Mutating a minibinder against the DsbD N-terminal domain

The target is a bacterial protein containing a thiol:disulfide interchange protein DsbD N-terminal domain: MKLLTFLFLILSADAQTAASPQGYVTIGTVQAVTLKQGQSADAVIPASVLKGHHIQANPATLPNLIATELTVEPLEGLVVGKMTYPKSKPWKLKTASKVIQTYEGNVVLKVNLASNNLKPGNYQLKGSLRYQACDEKNCFFPTSAPVVIPITVVK

The starting design is a 77-residue minibinder: MSEEEEMRKKLEEIMRRNWGNYKVKKISEEEADEILKEYDKPPSEHMRTGSLIRNLDDEGKIFLVFYDGNFFLAEKE

Co-folded model of the target and the binder:
Amino acid sequence: MKLLTFLFLILSADAQTAASPQGYVTIGTVQAVTLKQGQSADAVIPASVLKGHHIQANPATLPNLIATELTVEPLEGLVVGKMTYPKSKPWKLKTASKVIQTYEGNVVLKVNLASNNLKPGNYQLKGSLRYQACDEKNCFFPTSAPVVIPITVVK
Amino acid sequence: MSEEEEMRKKLEEIMRRNWGNYKVKKISEEEADEILKEYDKPPSEHMRTGSLIRNLDDEGKIFLVFYDGNFFLAEKE
Repeated sequence: MKLLTFLFLILSADAQTAASPQGYVTIGTVQAVTLKQGQSADAVIPASVLKGHHIQANPATLPNLIATELTVEPLEGLVVGKMTYPKSKPWKLKTASKVIQTYEGNVVLKVNLASNNLKPGNYQLKGSLRYQACDEKNCFFPTSAPVVIPITVVK
Repeated sequence: MSEEEEMRKKLEEIMRRNWGNYKVKKISEEEADEILKEYDKPPSEHMRTGSLIRNLDDEGKIFLVFYDGNFFLAEKE
């Protein structure tokens, strides 16, 4: 890997894109979602939070904390329904007095998907998981992890 | 534009995207520690890694930021 490229991009370009060289969440294998016309199905997105770290729940406990948020890019004919976030756990920074709701370890996010005249075929729905991680003493700037949801539309 | 001004503007943009409009001022570590004491917060040595943000108040009006090896005070406009 040419660190000079990542280092220069981080220092000069800004925009902590999904290609951030240091992230705190790894997206696991997303199984393909089969969509039939007139029916919906949940995409299941496994995520692993780096050991010793926590990401803010959705909704976030305090207004200045950045909630974990999954978004997907628009795809004509695809309906994006309910987003289901994992059950949060209470946790407290050693440097703070307030308990906040977070996710840690291995968690699962879900998004309901349906076809509205999407042609049969295979699609790659691109998305992004925005999150703000903390270790036990400090919180970091928010960043994102790329998500890809394979979709198989039948009929 | 100076390197310091580029850094300040970049931090202002990051903060605008995430929290809103802030006036950002570079400060020394000594100034950061004086501010931390005033707000009854732990000393700056716990902030010298990565890019970190610490709430000085409960409403997000004032942050102490460690970014690109420097301390900044960010105050909401």

The site is mostly loops. The binder's second strand pairs with the backbone of target C139, while its first helix and third strand gather around target F141. Other contacts reach the target loops carrying N64 and T95. Every structure and binding effect here is computed, not measured. Each round mutates the best design so far, called the baseline.

Round 1 combines W19V in the first helix with Y67S in the third strand. W19 hydrogen-bonds to the backbone of target N64 and lies against target I66 and P142, while Y67 touches target F141. In this variant, the predicted interaction is greatly weakened, and both mutations are dropped. No reliable pose emerges, perhaps because shrinking two aromatics removes too much nonpolar surface.

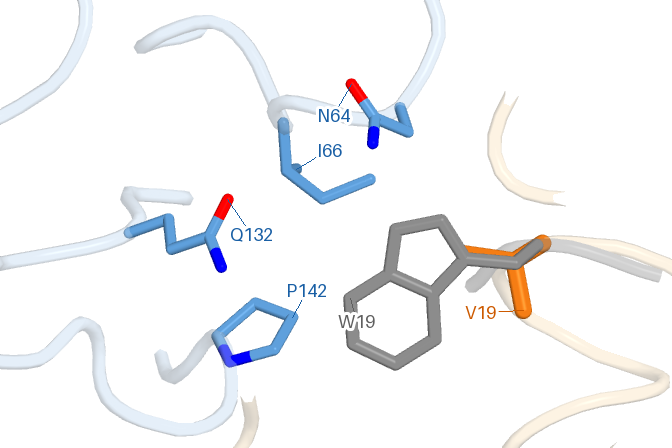
W19V overlaid on the baseline pose, with the old side chain gray, the new one orange, and target N64, I66, Q132 and P142 blue. Throughout, dashed lines are the polar contacts of just the one model drawn; the text follows the consensus of the predictions, so the two can differ.

Round 2 models H46T and I53V. The loop backbone at H46 hydrogen-bonds to target N138, and I53 pairs with target C139 and touches target F141. The pair appears to leave predicted binding about the same and is not kept. These contacts survive, plausibly because backbone bonds tolerate new side chains and valine, like isoleucine, suits a strand. T46 also touches target K137.

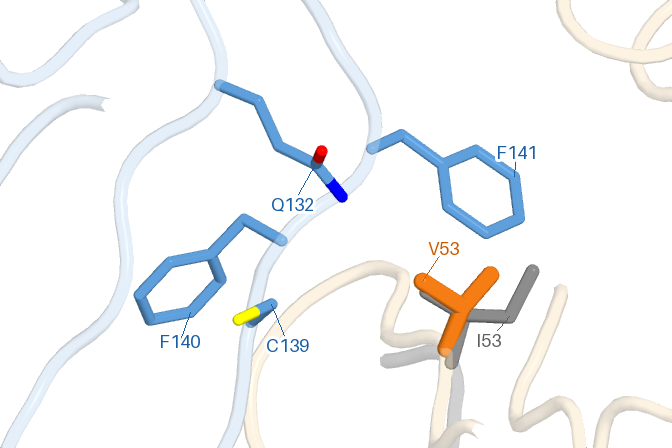
I53V beside target Q132, C139, F140 and F141.

Round 3 pairs I53V with K41Q, at a loop lysine with no steady target contact. Introduce these and you get a large improvement in predicted binding, and a new baseline. Q41 settles against target T95, and V53 touches target C139 and F141. Since I53V brought no gain alongside H46T, the uncharged glutamine may be what helps, though it is not tested alone.

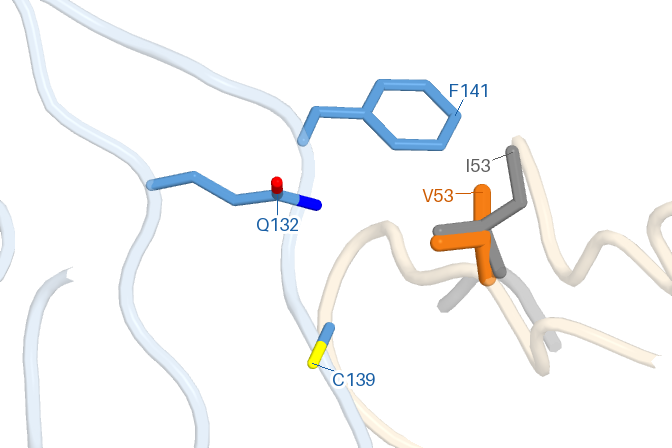
I53V beside target Q132, C139 and F141.

Round 4 tries N18M and Q41T. Helix residue N18 hydrogen-bonds to target R130 and touches target P142, while Q41 rests on target T95. With these mutations, predicted binding weakens sharply, and the baseline stands. The pose is uncertain, but methionine cannot replace the amide's hydrogen bond, and threonine may be too short.

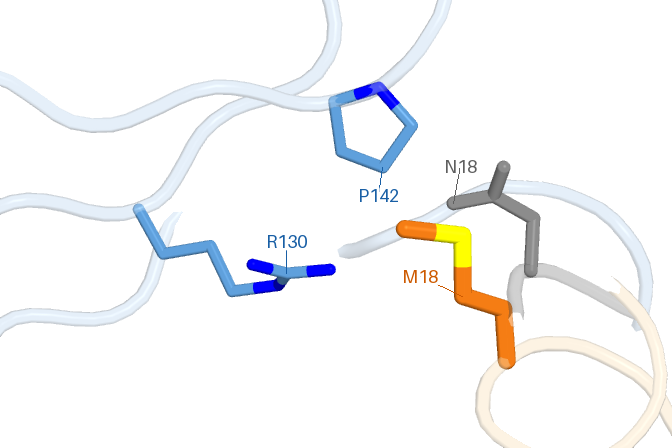
N18M beside target R130 and P142.

Round 5 makes Q41Y, next to target T95, and D58N, at a loop aspartate that touches target L62 and forms a salt bridge with target K98. The computed call is far worse, so neither stays. No convincing complex forms. The lost negative charge or the bulky new ring could be responsible.

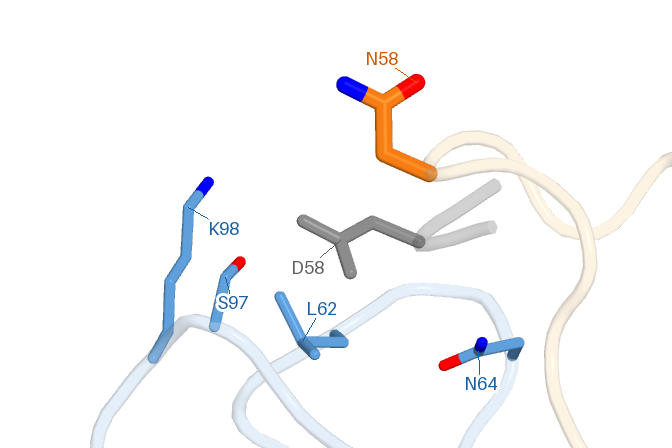
D58N overlaid on the baseline pose, near target L62, N64, S97 and K98.

Round 6 makes only F63M, where the binder's third strand meets target N64. In this variant, the predicted interaction is strengthened, and M63 joins the baseline. The methionine keeps that contact, and its flexible chain may fit the polar loop better than a rigid ring. Elsewhere, binder R54 gains contact with target T95, and binder D58 trades its salt bridge for a hydrogen bond to target S97.

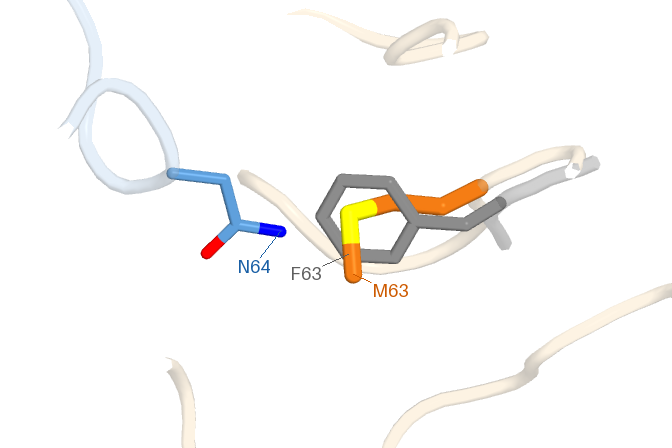
F63M beside target N64.

Round 7 models L52P and M63Q. L52, in the second strand, lies against target N138 and F140, and M63 touches target N64. The pair appears to impair predicted binding severely and is discarded. There is no dependable pose to inspect, but proline lacks a backbone NH and may distort the strand that pairs with the target. The glutamine could also contribute.

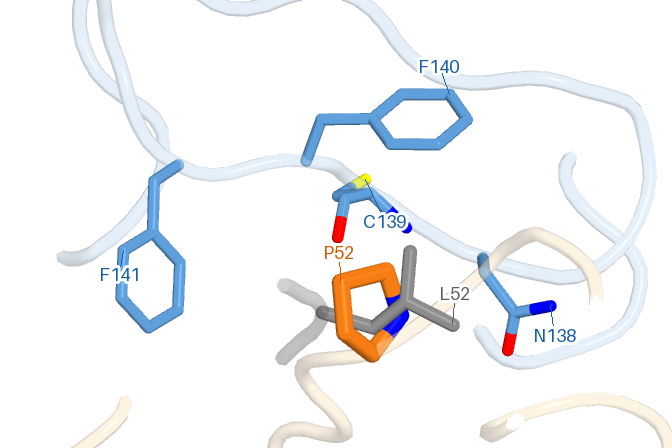
L52P overlaid on the baseline pose, near target N138, C139, F140 and F141.

Round 8 brings I14W, at a helix residue touching target F141, and E59Y, at a loop residue grazing target P63. Introduce both and you get a steep decline in predicted binding, so the baseline holds. W14 reaches target F141 and P142, and Y59 reaches target P63 and K98, but binder R54 and D58 lose their packing against target T95 and L62, respectively. The larger rings may disturb the surrounding fit.

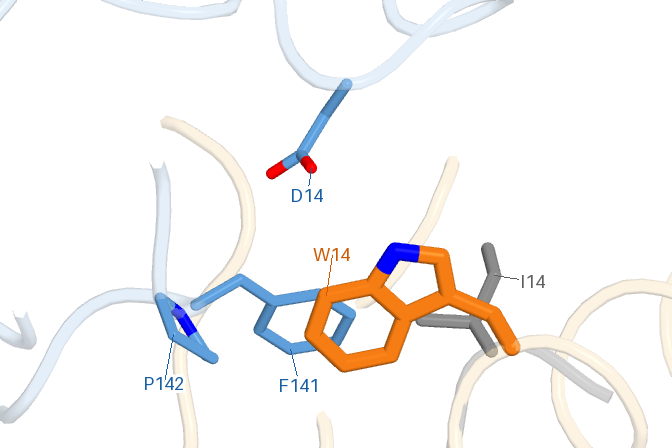
I14W near target D14, F141 and P142, with the old binder overlaid on the new pose.

Round 9 tests Y22F and V65A. Y22, in the first strand, hydrogen-bonds to target N64, and V65, in the third, touches target F141. With both trimmed, predicted binding holds roughly steady, and the baseline is unchanged. F22 only brushes target N64 and A65 has no lasting contact, which suggests that the original interactions are dispensable.

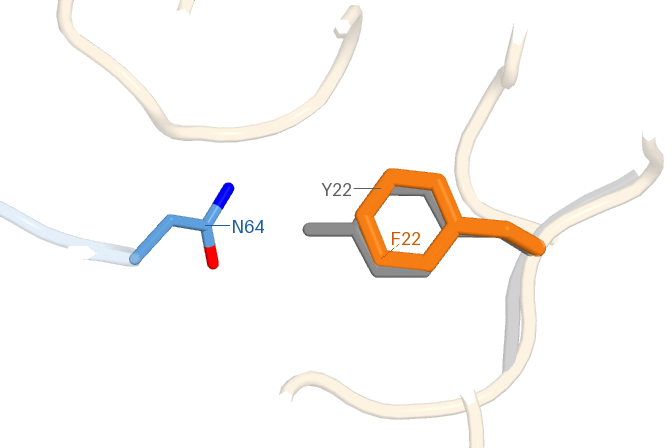
Y22F beside target N64.

Round 10 combines Q41S and E59L. In the baseline, Q41 lies against target T95 and hydrogen-bonds to its backbone, while E59 skims target P63. The predicted verdict is worse, and neither is kept. L59 remains peripheral and S41 hardly reaches target T95, so serine may simply be too short.

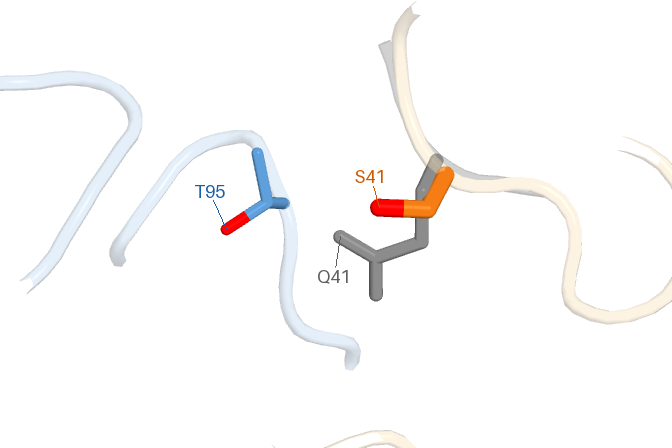
Q41S beside target T95.

Round 11 makes M47Y, at a loop residue in faint contact with target N138. In this variant, the modeled interaction is weakened, so methionine stays. Tyrosine makes no firmer contact, and binder Q41 loses its hold on target T95 as binder R54 forms hydrogen bonds there. The cost may come indirectly, from a rearranged loop.

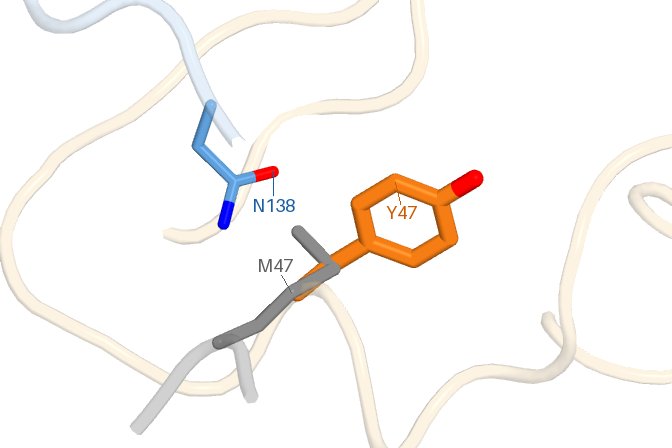
M47Y beside target N138.

Round 12 models R54K, at a second-strand arginine that rests on target T95 and hydrogen-bonds to target N138. The swap appears to impair predicted binding greatly and is rejected. K54 merely grazes target K137 and N138. Both side chains are positive, so arginine's reach and broad guanidinium group probably matter beyond its charge.

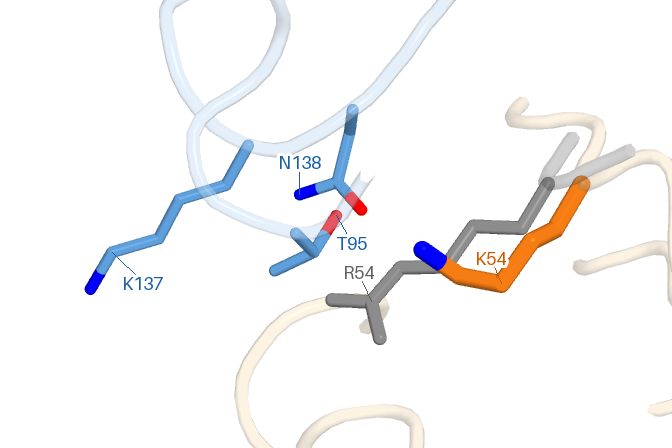
R54K among target T95, K137 and N138.

Round 13 tries E59K and F66D. E59 has only slight contact with target P63, as does third-strand F66 with target F141. Make these changes and you get a large drop in predicted binding, leaving the baseline in place. No trustworthy pose results, and such marginal contacts explain little. Aspartate may destabilize the binder's sheet, or the loop's charge reversal may hurt.

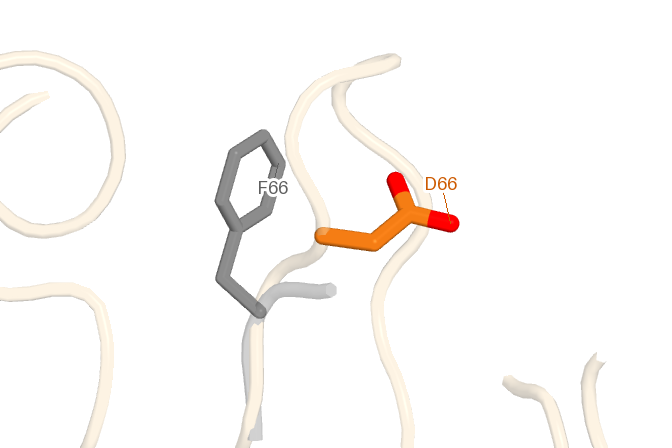
F66D overlaid on the baseline pose, with no target residue close enough to draw.

Round 14 introduces L52Y and F66Y. L52 sits against target N138 and F140, and F66 skirts target F141. With the two tyrosines, predicted binding improves, and both enter the baseline. Their own contacts are much as before and do not explain the gain. Nearby, binder E45 takes over from binder H46, forming a salt bridge with target K137 and a hydrogen bond to target N138, despite approaching the like-charged target D135. That shift may help.

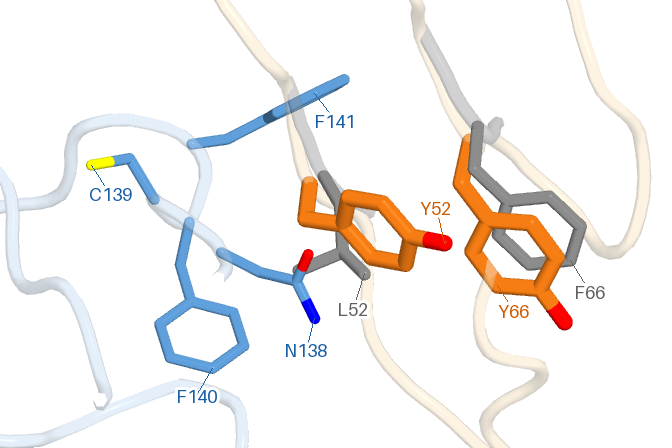
L52Y and F66Y with target N138, C139, F140 and F141.

Round 15 pairs N55T with G60L. Second-strand N55 lightly touches target N64, L65 and T95, and the backbone of G60 hydrogen-bonds to target N64. The computed call is far worse, and both are dropped. The binder finds no reliable placement. Glycine permits backbone angles that leucine resists, so a strained loop is one possibility, though N55T may share the blame.

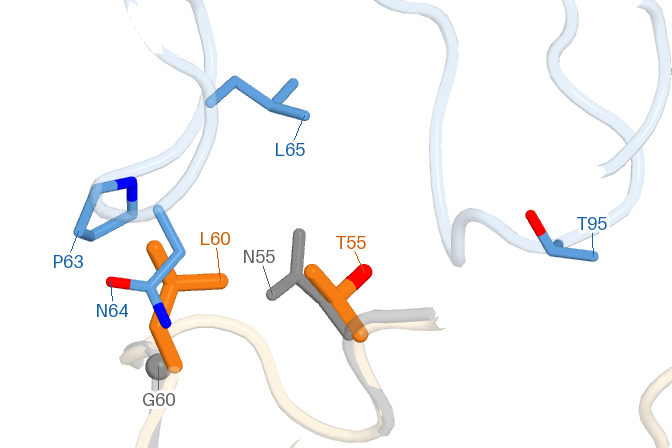
N55T and G60L overlaid on the baseline pose, near target P63, N64, L65 and T95.

Round 16 makes R54G and D58S. R54 spans target T95 and N138, while D58 touches target L62 and hydrogen-bonds to target S97. In this variant, the predicted interaction is much weakened, and the baseline stays. The pose is unresolved. Shortening both residues probably sacrifices their contacts, and glycine may also loosen the strand.

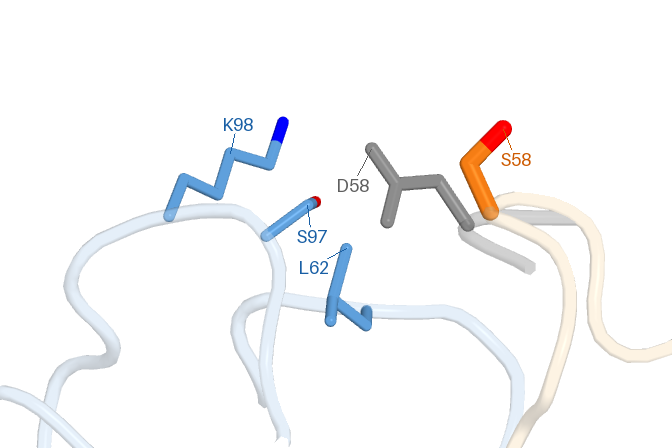
D58S overlaid on the baseline pose, near target L62, S97 and K98.

Round 17 models R54K again, now on the baseline carrying Y52 and Y66, where arginine still contacts target T95 and N138. It appears to impair predicted binding heavily and is not adopted. This time lysine hydrogen-bonds to target N138 and the backbone of target K137, but it does not rest on target T95, and binder E45 loses its salt bridge. Hydrogen bonds alone seem unable to replace arginine's fit.

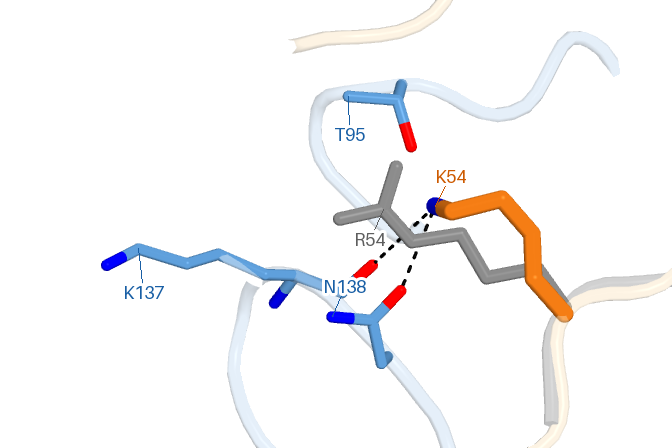
R54K near target T95, K137 and N138.

Round 18 combines Q41E with R54K, changing two residues that lean on target T95. Introduce them and you get a sharp decline in predicted binding, so neither carries forward. E41 hydrogen-bonds to target T95 and K54 bonds as in round 17, but neither retains the packing. Lysine alone is already costly, so glutamate's effect is unclear.

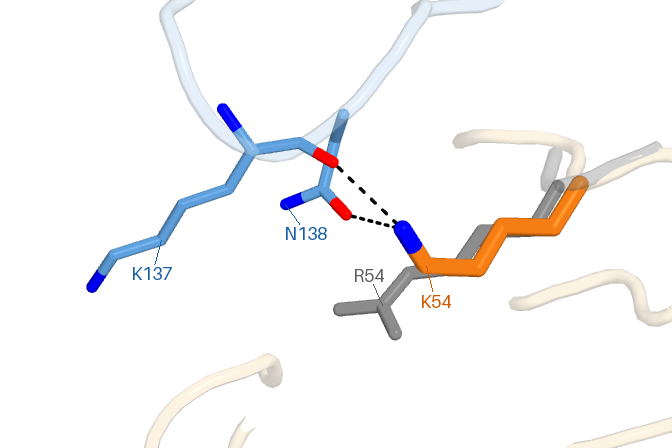
R54K near target K137 and N138, with the old binder overlaid on the new pose.

Round 19 tries R54N, putting a short, neutral amide where arginine links target T95 and N138. The predicted verdict is far worse, and arginine stays. N54 hydrogen-bonds to target T95 but no longer to target N138, apparently lacking the length to serve both loops.

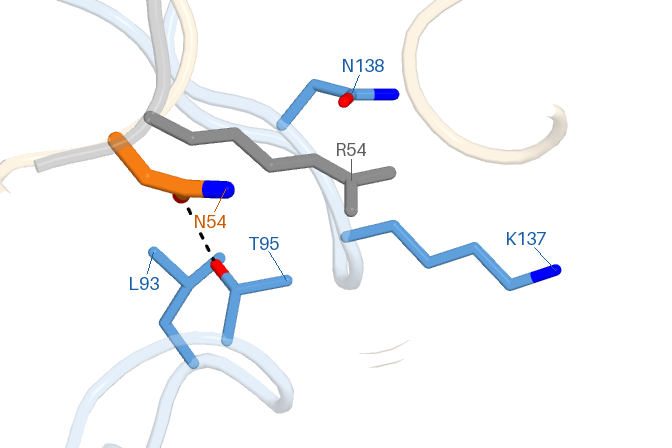
R54N among target L93, T95, K137 and N138.

The best design is the one from round 14, carrying K41Q, L52Y, I53V, F63M and F66Y. Its interface is confidently modeled, and it is predicted to bind far better than the start: MSEEEEMRKKLEEIMRRNWGNYKVKKISEEEADEILKEYDQPPSEHMRTGSYVRNLDDEGKIMLVYYDGNFFLAEKE

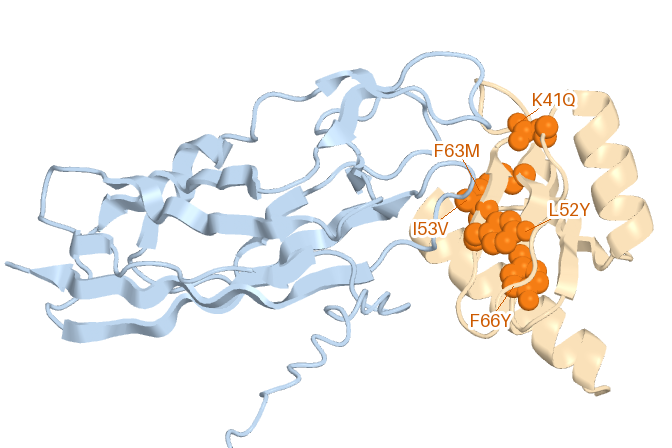
The final complex, with the target pale blue, the binder pale orange and the mutated side chains as orange spheres.

The predictions favor a binder strand that pairs with target C139, with valine or isoleucine at position 53 and leucine or tyrosine at 52 against target F140. Binder L11, I14 and Y67 supply nonpolar surface around target F141. The clearest preference is for arginine at binder position 54, spanning target T95 and N138, and flexible methionine is favored over phenylalanine at binder position 63.

Paired mutations give less direct support for binder Q41 beside target T95, an amide at 18 for target R130, a large aromatic at 19, aspartate at 58, glycine at 60 and an aromatic at 66. The predictions argue against replacing binder R54, even with lysine, and against tyrosine at 47. More tentatively, they disfavor proline in the pairing strand, tryptophan at 14 and a negative charge at 66.